Substitutions in an antibody Fv against a YCII-related domain-containing protein

The target is a YCII-related domain-containing protein from Bacillota, possibly a single domain of it: MILYAAILKTIDPKKDAEILDVHKAYLQKYIDEGKIFAKGPFTDHSGGLVIYKVDSYEEAKKLAENDPAVLEKSRTLTLKEWRSNIE

The starting Fv, with VH and VL each numbered sequentially, is: VH: EVQLVQSGAEVKKPGSSVKVSCKASGGSFSGSTFSWVRQAPGQGLEWMGGIDLVLDTTNYAQKFQGRVTITADESTSTAYMELSSLRSEDTAVYYCARLTLVSSKYGISTTSWGQGTLVTVSS VL: NFMLTQPHSVSESPGKTVTISCTRSSGSKGRFPAYWYQQRPGSAPTTVIYRYTKRPSGVPDRFSGSIDSSSNSASLTISGLKTEDEADYYCQSYDSSNSRRVFGGGTKLTVL

Predicted starting complex, target first:
Amino acid sequence: MILYAAILKTIDPKKDAEILDVHKAYLQKYIDEGKIFAKGPFTDHSGGLVIYKVDSYEEAKKLAENDPAVLEKSRTLTLKEWRSNIE
Amino acid sequence: EVQLVQSGAEVKKPGSSVKVSCKASGGSFSGSTFSWVRQAPGQGLEWMGGIDLVLDTTNYAQKFQGRVTITADESTSTAYMELSSLRSEDTAVYYCARLTLVSSKYGISTTSWGQGTLVTVSS
Amino acid sequence: NFMLTQPHSVSESPGKTVTISCTRSSGSKGRFPAYWYQQRPGSAPTTVIYRYTKRPSGVPDRFSGSIDSSSNSASLTISGLKTEDEADYYCQSYDSSNSRRVFGGGTKLTVL
Repeated sequence: MILYAAILKTIDPKKDAEILDVHKAYLQKYIDEGKIFAKGPFTDHSGGLVIYKVDSYEEAKKLAENDPAVLEKSRTLTLKEWRSNIE
Repeated sequence: EVQLVQSGAEVKKPGSSVKVSCKASGGSFSGSTFSWVRQAPGQGLEWMGGIDLVLDTTNYAQKFQGRVTITADESTSTAYMELSSLRSEDTAVYYCARLTLVSSKYGISTTSWGQGTLVTVSS
Repeated sequence: NFMLTQPHSVSESPGKTVTISCTRSSGSKGRFPAYWYQQRPGSAPTTVIYRYTKRPSGVPDRFSGSIDSSSNSASLTISGLKTEDEADYYCQSYDSSNSRRVFGGGTKLTVL
């Protein structure tokens, strides 16, 4: 299936810590709605990965860019369309 | 905390339409999702649909598809629900609600419900 | 076809504990994000549990939520029952296949 990988790199750790709960609440909303397939922090503490399950790149971009961590510039965003082998 | 204030009660004839407003105050409007939930007399809560202001999309319960239109005006912080082709069984209290926590850079706000709008459909 | 089933009514004495169940229709799989709402007569609903087991600020800790994945159910537990807890209680979740919200039929709690 086509999924969308949002790679988040932490660039302001102090700001990131201040908004972490806000970021988690945002993600949880879309997890509950079935629009996030998987998410989690990288073990090296460099940031995290969010895998969106939505119908288009444009929808994934709206969700990823409106993540509080991206809006508040505590993290940078790289978004990739991913043709997974998950069915 | 965000407060949701709805428009007043309405009496409608069968076959007409109603548009209920829901003004958000005391918190963020943009980036939210708003739901409309109705309750007929003596009955339970029934989700009609909602609008996601991040995706700029609506999602309607199948039962109301084709009769309900949910919109929002960010400049006035107001959501709207319009129900057309009214019948007597549409007599209910209509609630707007923010059923998911809304995050902002100043904290996490709680969920909130409007006070409800009674719509009576009678001949 | 996604449905949430609640008992129509439950009753219990002041000071005791009650549990209200919410069961997803058979064949439902995946996460069960359960929300619980309290509605007193003549009033708008209020949220008492969000996201499985979380309480909003101001909700007493005698309200708790739980999930049982093996029985495909969520539960609201109210301990130390008070007469003001007499209300209708609704569970709500999402059908993740279409992102639509679904409410249970509601449970009337009587505190005798």

All structures and binding outcomes here are a computer model's predictions, not measurements.

1. What happens when VH V54K in CDR-H2, VL R51Y in CDR-L2 and VL S99H in CDR-L3 are made together? Predicted binding is reduced. VH V54 rests against target L63 and N66, whereas the lysine trades L63 for Y26. VL Y51 adds target K29 and D32 to the arginine's contact with Q28, but VL H99 loses the serine's hydrogen bond to the backbone of target E33. No single substitution can be blamed, and the starting Fv remains the working design.

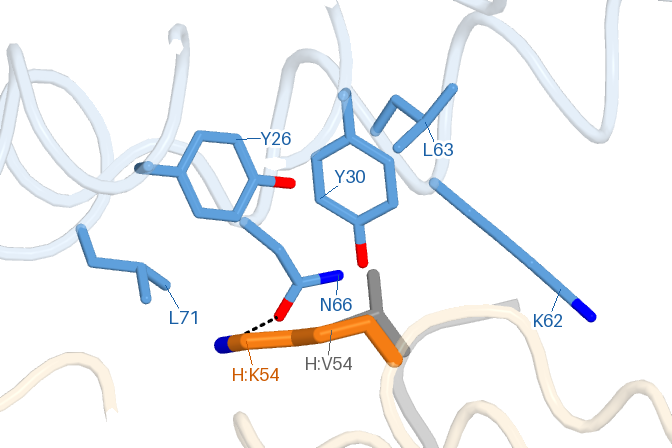
VH V54K with target Y26, Y30, K62, L63, N66 and L71, showing the old side chain in gray, the new one in orange and target residues in blue. Dashes in these pictures mark polar contacts in a single prediction; the description keeps to bonds found in a majority of the models.

2. How does VL R31Y, in CDR-L1, fare on its own? Predicted binding is essentially unchanged. The tyrosine keeps the arginine's contact with target I31 and adds hydrogen bonds to target Q28 and D32, while VL S99 stops packing against target E33. Extra hydrogen bonds need not bring a net gain, perhaps because polar groups must give up water to form them. The substitution is not kept.

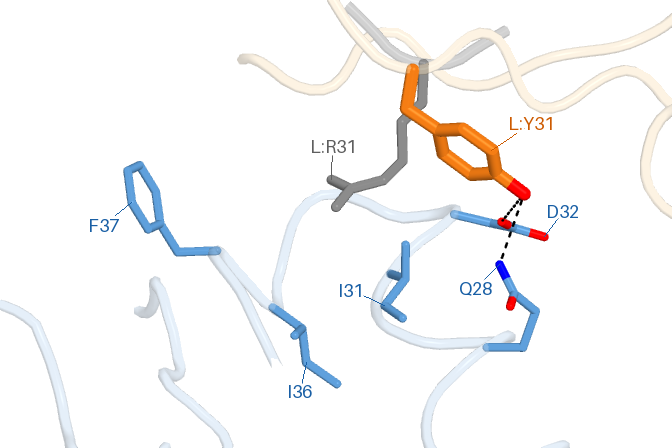
VL R31Y with target Q28, I31, D32, I36 and F37.

3. What do we expect from VH D52I in CDR-H2, VH G107L in CDR-H3 and VL P33K in CDR-L1? The modelled interface deteriorates. VH D52 forms a salt bridge with target K29 and a hydrogen bond to target Y30, and isoleucine can make neither. VH L107, like the glycine, only grazes the target. VL K33 exchanges packing against target D32 for a hydrogen bond to the backbone of target I31, and VL S99 loses hold of target E33. Removing the aspartate is a plausible cause, though this mutant does not isolate it.

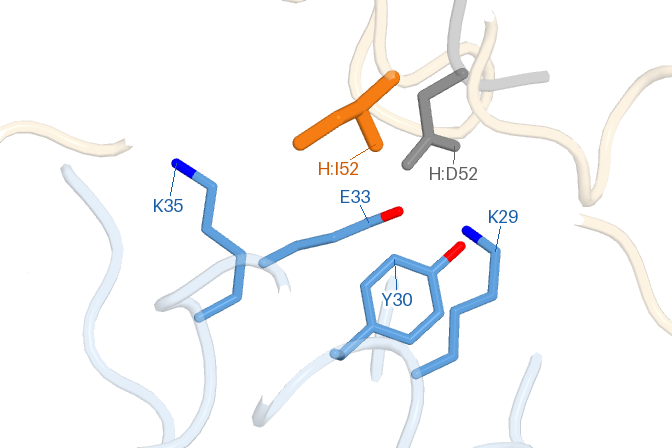
VH D52I with target K29, Y30, E33 and K35.

4. What does VH I108R do in CDR-H3? This mutant is expected to be a weaker binder. The isoleucine lies against target D21 and A25, while the arginine finds no lasting partner. Even with an acidic target residue nearby, no salt bridge appears, which suggests that nonpolar packing is more useful here than a long, charged side chain.

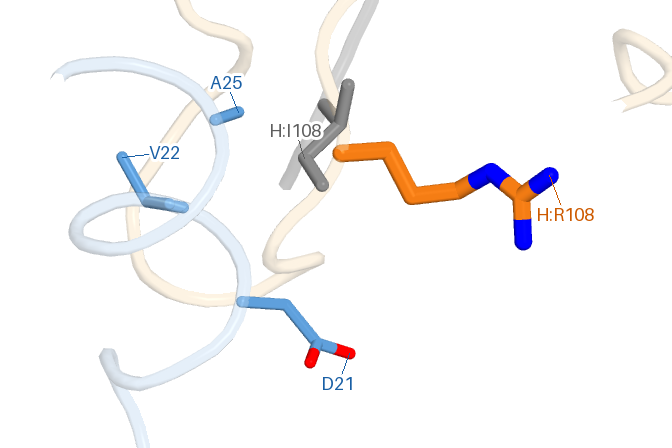
VH I108R with target D21, V22 and A25.

5. And if a charge in CDR-H2 is reversed, with VH D52K alone? The mutant is strongly disfavored by the calculation. It cannot be placed reliably on the target, so its contacts are unknown. The aspartate sits near target E33, a like charge, but it also pairs with target K29 and hydrogen-bonds to Y30. Those partnerships seem to matter more than the repulsion, and a lysine would both break them and confront K29 with another positive charge.

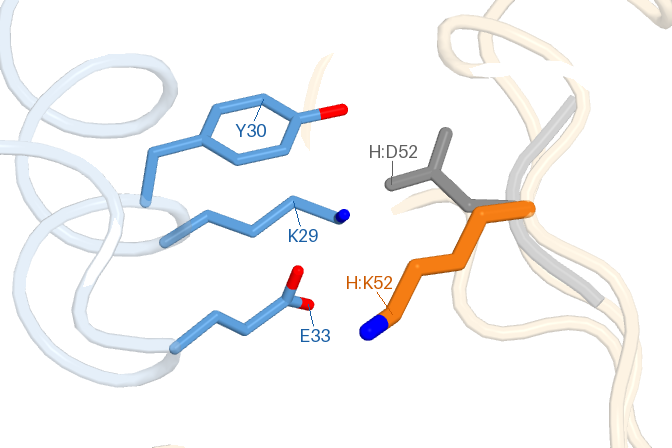
VH D52K with target K29, Y30 and E33.

6. What follows from combining VH V54E with VH T100E and VH S103G, the latter two in CDR-H3? Predicted binding is greatly reduced, and no dependable model of the complex emerges. Of the original residues, only VH V54 has steady contacts, with target L63 and N66. A charge beside that leucine could be costly, but the CDR-H3 substitutions may also contribute.

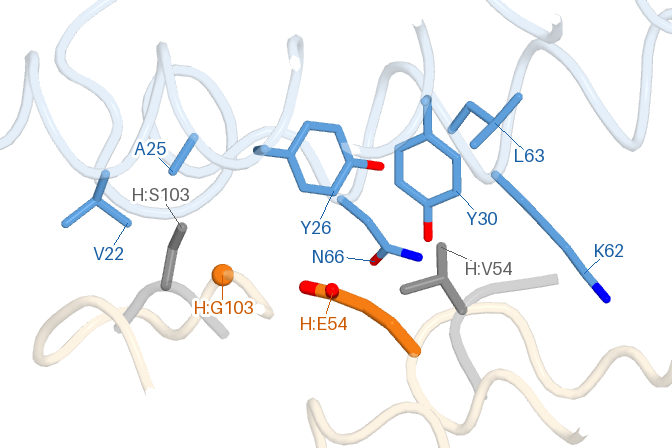
VH V54E and VH S103G with target V22, A25, Y26, Y30, K62, L63 and N66.

7. How does an aromatic ring compare, with VH V54Y alone? It is predicted to impair binding. The tyrosine packs against target Y26 and N66 and gains a backbone hydrogen bond to N66, but gives up the valine's contact with target L63. Its neighbor VH L55 shifts its packing from target E59 to K62. Lysine at VH 54 also loses L63, so a compact side chain may fit this spot better.

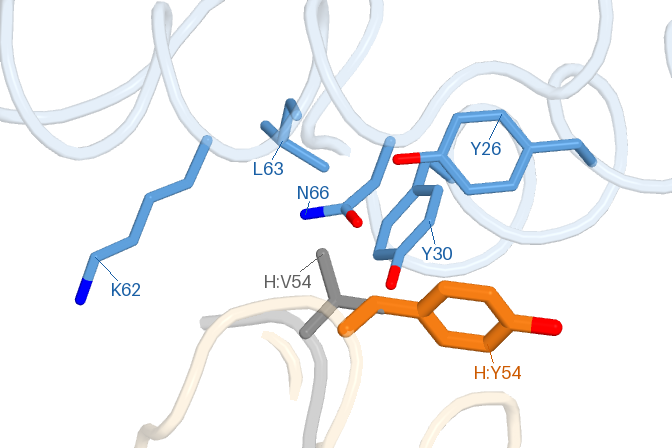
VH V54Y with target Y26, Y30, K62, L63 and N66.

8. What about VH V54F and VH L55Y in CDR-H2, together with VL Y94N in CDR-L3? This is expected to be a much weaker binder. In the working design, the two VH residues together cover target K35, E59, L63 and N66, and VL Y94 lies against target D32 and E33. The mutant's placement is too uncertain to read contacts from. Adjacent rings may crowd CDR-H2, although losing the VL ring could matter too.

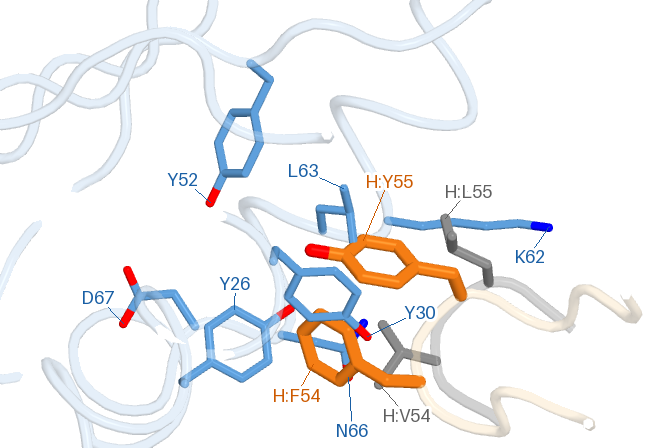
VH L55Y and VH V54F, laid onto the earlier design's pose, with target Y26, Y30, Y52, K62, L63, N66 and D67.

9. Where do VH S30R in CDR-H1, VL P33V and VL Y94F take us? The modelled interface improves, and this mutant becomes the working design. VH R30, like the serine, has no steady contact here. VL V33 stays against target D32, and VL F94 keeps target E33 while leaving D32. Elsewhere, VL R31 and VL R51 form salt bridges with target D32, and VL R101 forms one with E33. Hydrogen bonds from VL Y35 and VL S99 disappear, as does the contact of VH L55 with target K35. Better charge pairing may explain the gain, but the credit belongs to the three substitutions as a group.

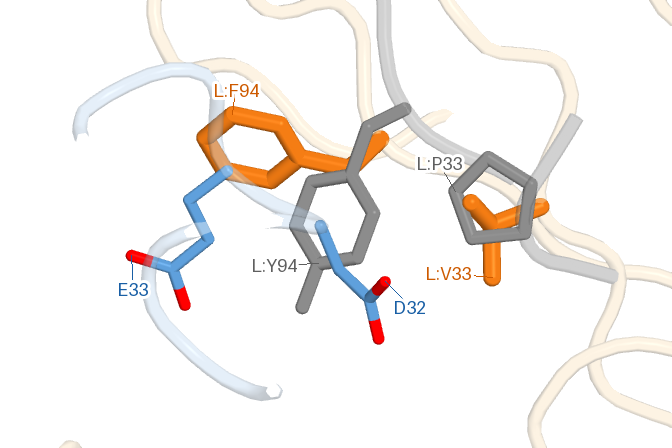
VL Y94F and VL P33V with target D32 and E33.

10. What comes of adding a side chain in CDR-H1, with VH G31L? Predicted binding is improved. The glycine has no steady contact, whereas the leucine reaches target N66 and L71. Since this is the only substitution, the gain is its own, probably from covering nonpolar surface on L71. VH L31 is carried forward in the working design, where VH R30 now hydrogen-bonds to target N66.

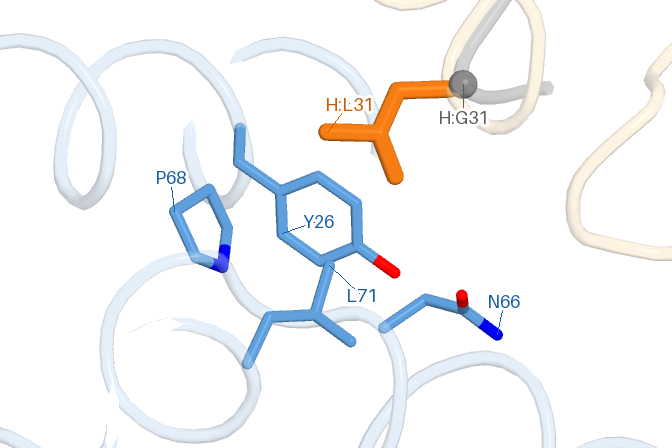
VH G31L with target Y26, N66, P68 and L71.

11. How does the working design respond to VH V54I with the CDR-H3 substitutions VH T100N and VH V102M? The modelled interface deteriorates sharply. VH I54 touches target Y26, Y30 and N66 but, like lysine and tyrosine before it, loses L63. VH T100 rests against target K29 in the working design, and the asparagine does not. VH 102 has no steady contact with either side chain. Either lost contact could contribute to the decline.

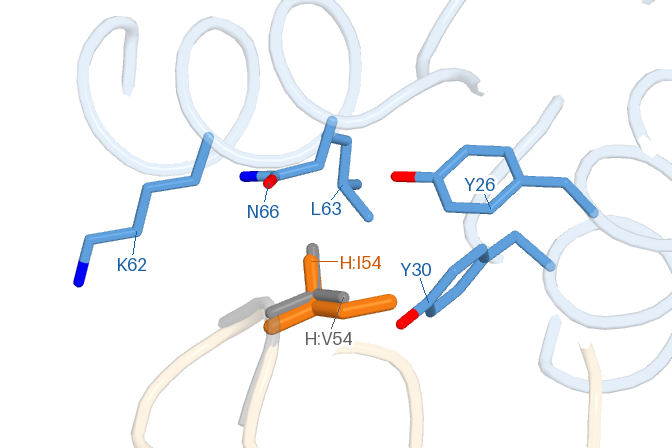
VH V54I with target Y26, Y30, K62, L63 and N66.

12. What is the effect of exchanging one small polar residue for another, VL T53N in CDR-L2? The mutant is disfavored by the calculation. Neither threonine nor asparagine makes a steady contact with the target, so the contacts do not explain this result. The threonine stays.

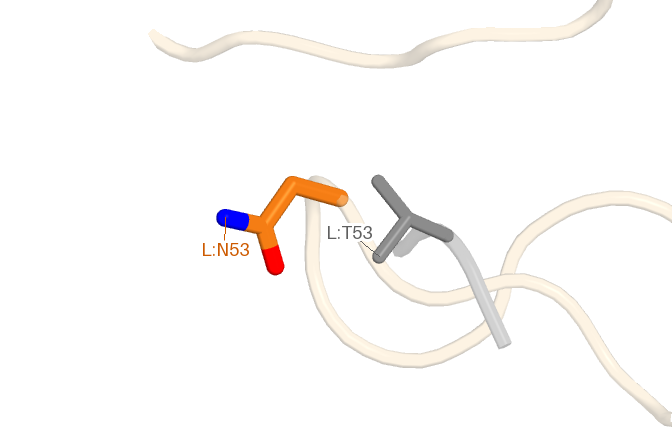
VL T53N, with no target residue close enough to be drawn.

13. What if VH R30W and VH L31T are joined by VL S96D in CDR-L3? Predicted binding is greatly reduced. The tryptophan loses the arginine's hydrogen bond to target N66, and the threonine loses the leucine's packing against target N66 and L71. VL D96 settles against target G34, which the serine only brushes. The loss of both CDR-H1 contacts is a likely reason, consistent with the gain from VH G31L.

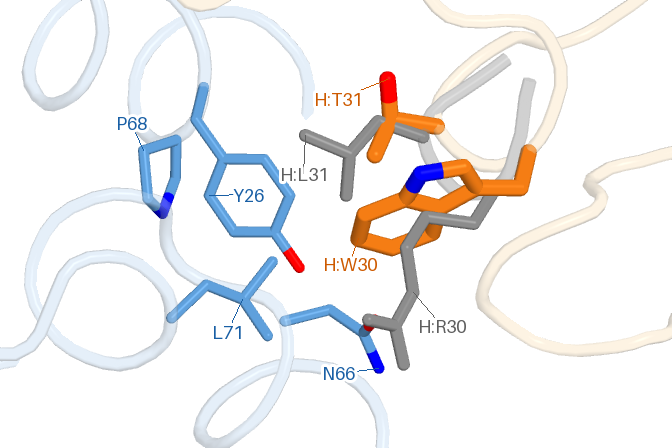
VH L31T and VH R30W with target Y26, N66, P68 and L71.

14. How do VH T33D in CDR-H1, VH T100D and VL R51N fare together? Predicted binding is about the same. VH D33 replaces the threonine's hydrogen bond to target K29 with a salt bridge, but also sits near the negative charge of target E33. VH D100 still packs against K29. VL N51 keeps the contact with target Q28 and adds a hydrogen bond to it, and VL Y35 regains its bond to target D32. Attraction and repulsion may roughly cancel, and the working design stays as it is.

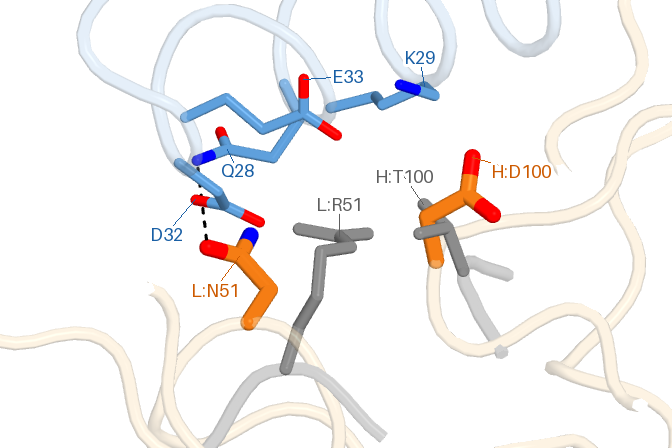
VL R51N and VH T100D with target Q28, K29, D32 and E33.

15. What happens when VH T100D comes instead with VH D52M and VL V33Q? The combination is predicted to impair binding severely, and no trustworthy arrangement of the complex is found. Methionine cannot reproduce the polar bonds of VH D52 to target K29 and Y30. Because VH T100D is tolerated in the previous mutant, suspicion falls mainly on VH D52M, though replacing the VL valine beside target D32 may add to the cost.

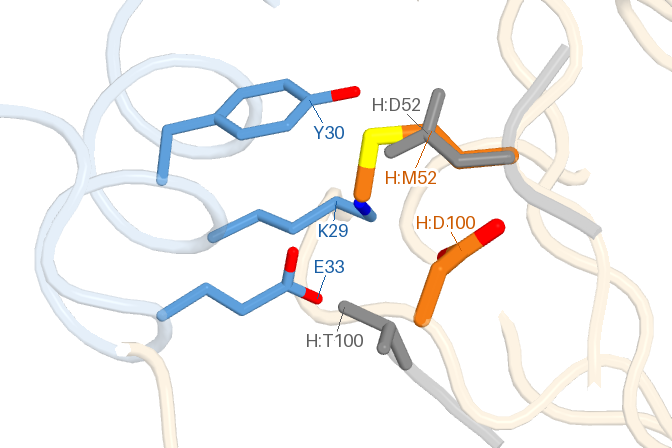
VH D52M and VH T100D, laid onto the earlier design's pose, with target K29, Y30 and E33.

16. What does a much larger side chain do, with VH T100W alone? It leaves predicted binding essentially unchanged. The tryptophan lies against target K29 just as the threonine does, and VH Y106 picks up a contact with target E18. The position appears to have room for bulk without rewarding it, and the threonine is retained.

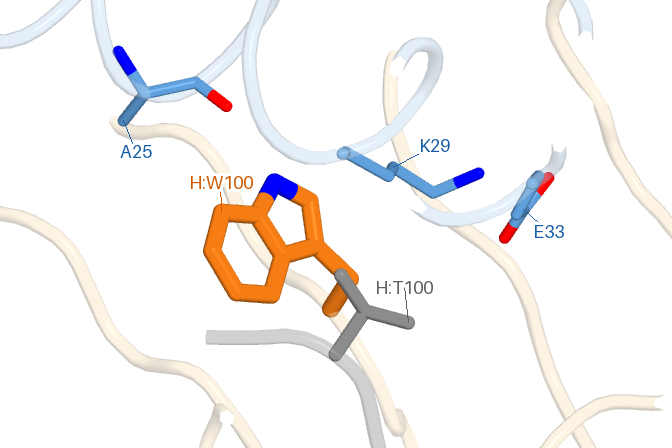
VH T100W with target A25, K29 and E33.

17. What should we make of VH L31Y, VH L55K and VL F94V? This mutant is expected to be a far weaker binder. VH Y31 touches target Y26, N66 and P68 and hydrogen-bonds to the N66 backbone, but loses L71. VH K55 keeps the leucine's contacts and gains a salt bridge with target E59, at the price of lying near the positive target K35. VL V94 scarcely reaches target E33, against which the phenylalanine packs. Lost packing and charge repulsion may together outweigh the new polar bonds.

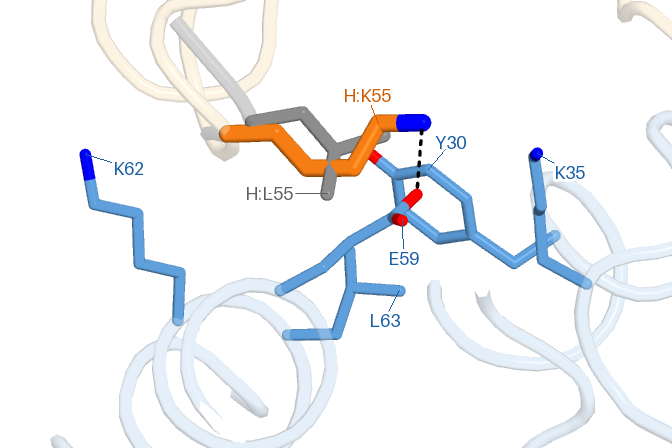
VH L55K with target Y30, K35, E59, K62 and L63.

18. And what of VH R30L with VL Y52F in CDR-L2 and VL F94Y? The calculation strongly disfavors this mutant. VH L30 loses the arginine's hydrogen bond to target N66. Neither ring at VL 52 has a steady target contact, and the restored VL Y94 packs against target E33 as the phenylalanine does. The missing hydrogen bond may contribute, but the contacts do not fully explain so large a drop.

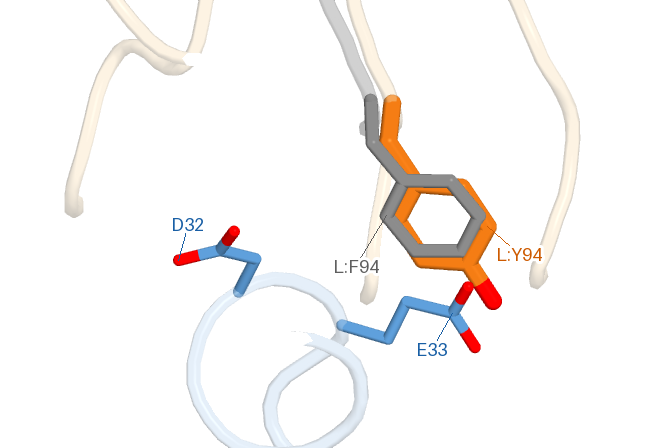
VL F94Y with target D32 and E33.

The best design overall is mutant 10, which carries VH S30R, VH G31L, VL P33V and VL Y94F. Its interface is modelled with confidence, and its predicted binding is greatly improved over the starting Fv.

Its sequence is: VH: EVQLVQSGAEVKKPGSSVKVSCKASGGSFRLSTFSWVRQAPGQGLEWMGGIDLVLDTTNYAQKFQGRVTITADESTSTAYMELSSLRSEDTAVYYCARLTLVSSKYGISTTSWGQGTLVTVSS VL: NFMLTQPHSVSESPGKTVTISCTRSSGSKGRFVAYWYQQRPGSAPTTVIYRYTKRPSGVPDRFSGSIDSSSNSASLTISGLKTEDEADYYCQSFDSSNSRRVFGGGTKLTVL

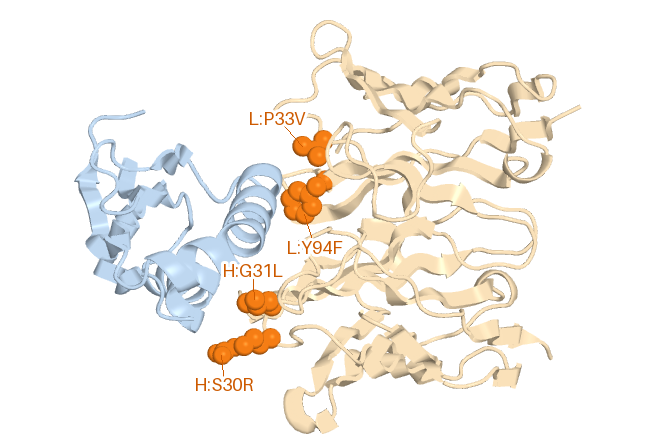
The whole final complex, with the target in pale blue, the binder in pale orange and side chains that differ from the start as orange spheres.

What, then, does this target want from a binder? The predictions favor an aspartate at VH 52 to engage target K29 and Y30, supported by a hydrogen bond from VH T33 to K29. Around that polar center they favor aliphatic side chains: VH L31 against target N66 and L71, VH V54 against L63 and N66, VH L55 against E59 and L63, and VH I108, which ends up against V22. Single substitutions support the choices at VH 31, 52, 54 and 108, while VH 55 is varied only in combination.

Along target Q28 to E33, the favored design sets VL V33 against D32 and VL F94 against E33, with VL R101 pairing with E33 and VL R51 and VL R31 resting on Q28 and I31. On the other chain, VH R30 supplies a hydrogen bond to target N66. VH R30, VL V33 and VL F94 are favored as a set, and their separate contributions are unknown.

The predictions argue against a positive charge at VH 52, arginine at VH 108 and asparagine at VL 53, and every mutant that removes VH D52 or enlarges VH V54 is disfavored. VL 31 and VH 100 accept an aromatic ring without predicted benefit. New hydrogen bonds and salt bridges do not reliably improve predicted binding, so the favored approach is to preserve the existing fit and extend nonpolar packing where the target offers it.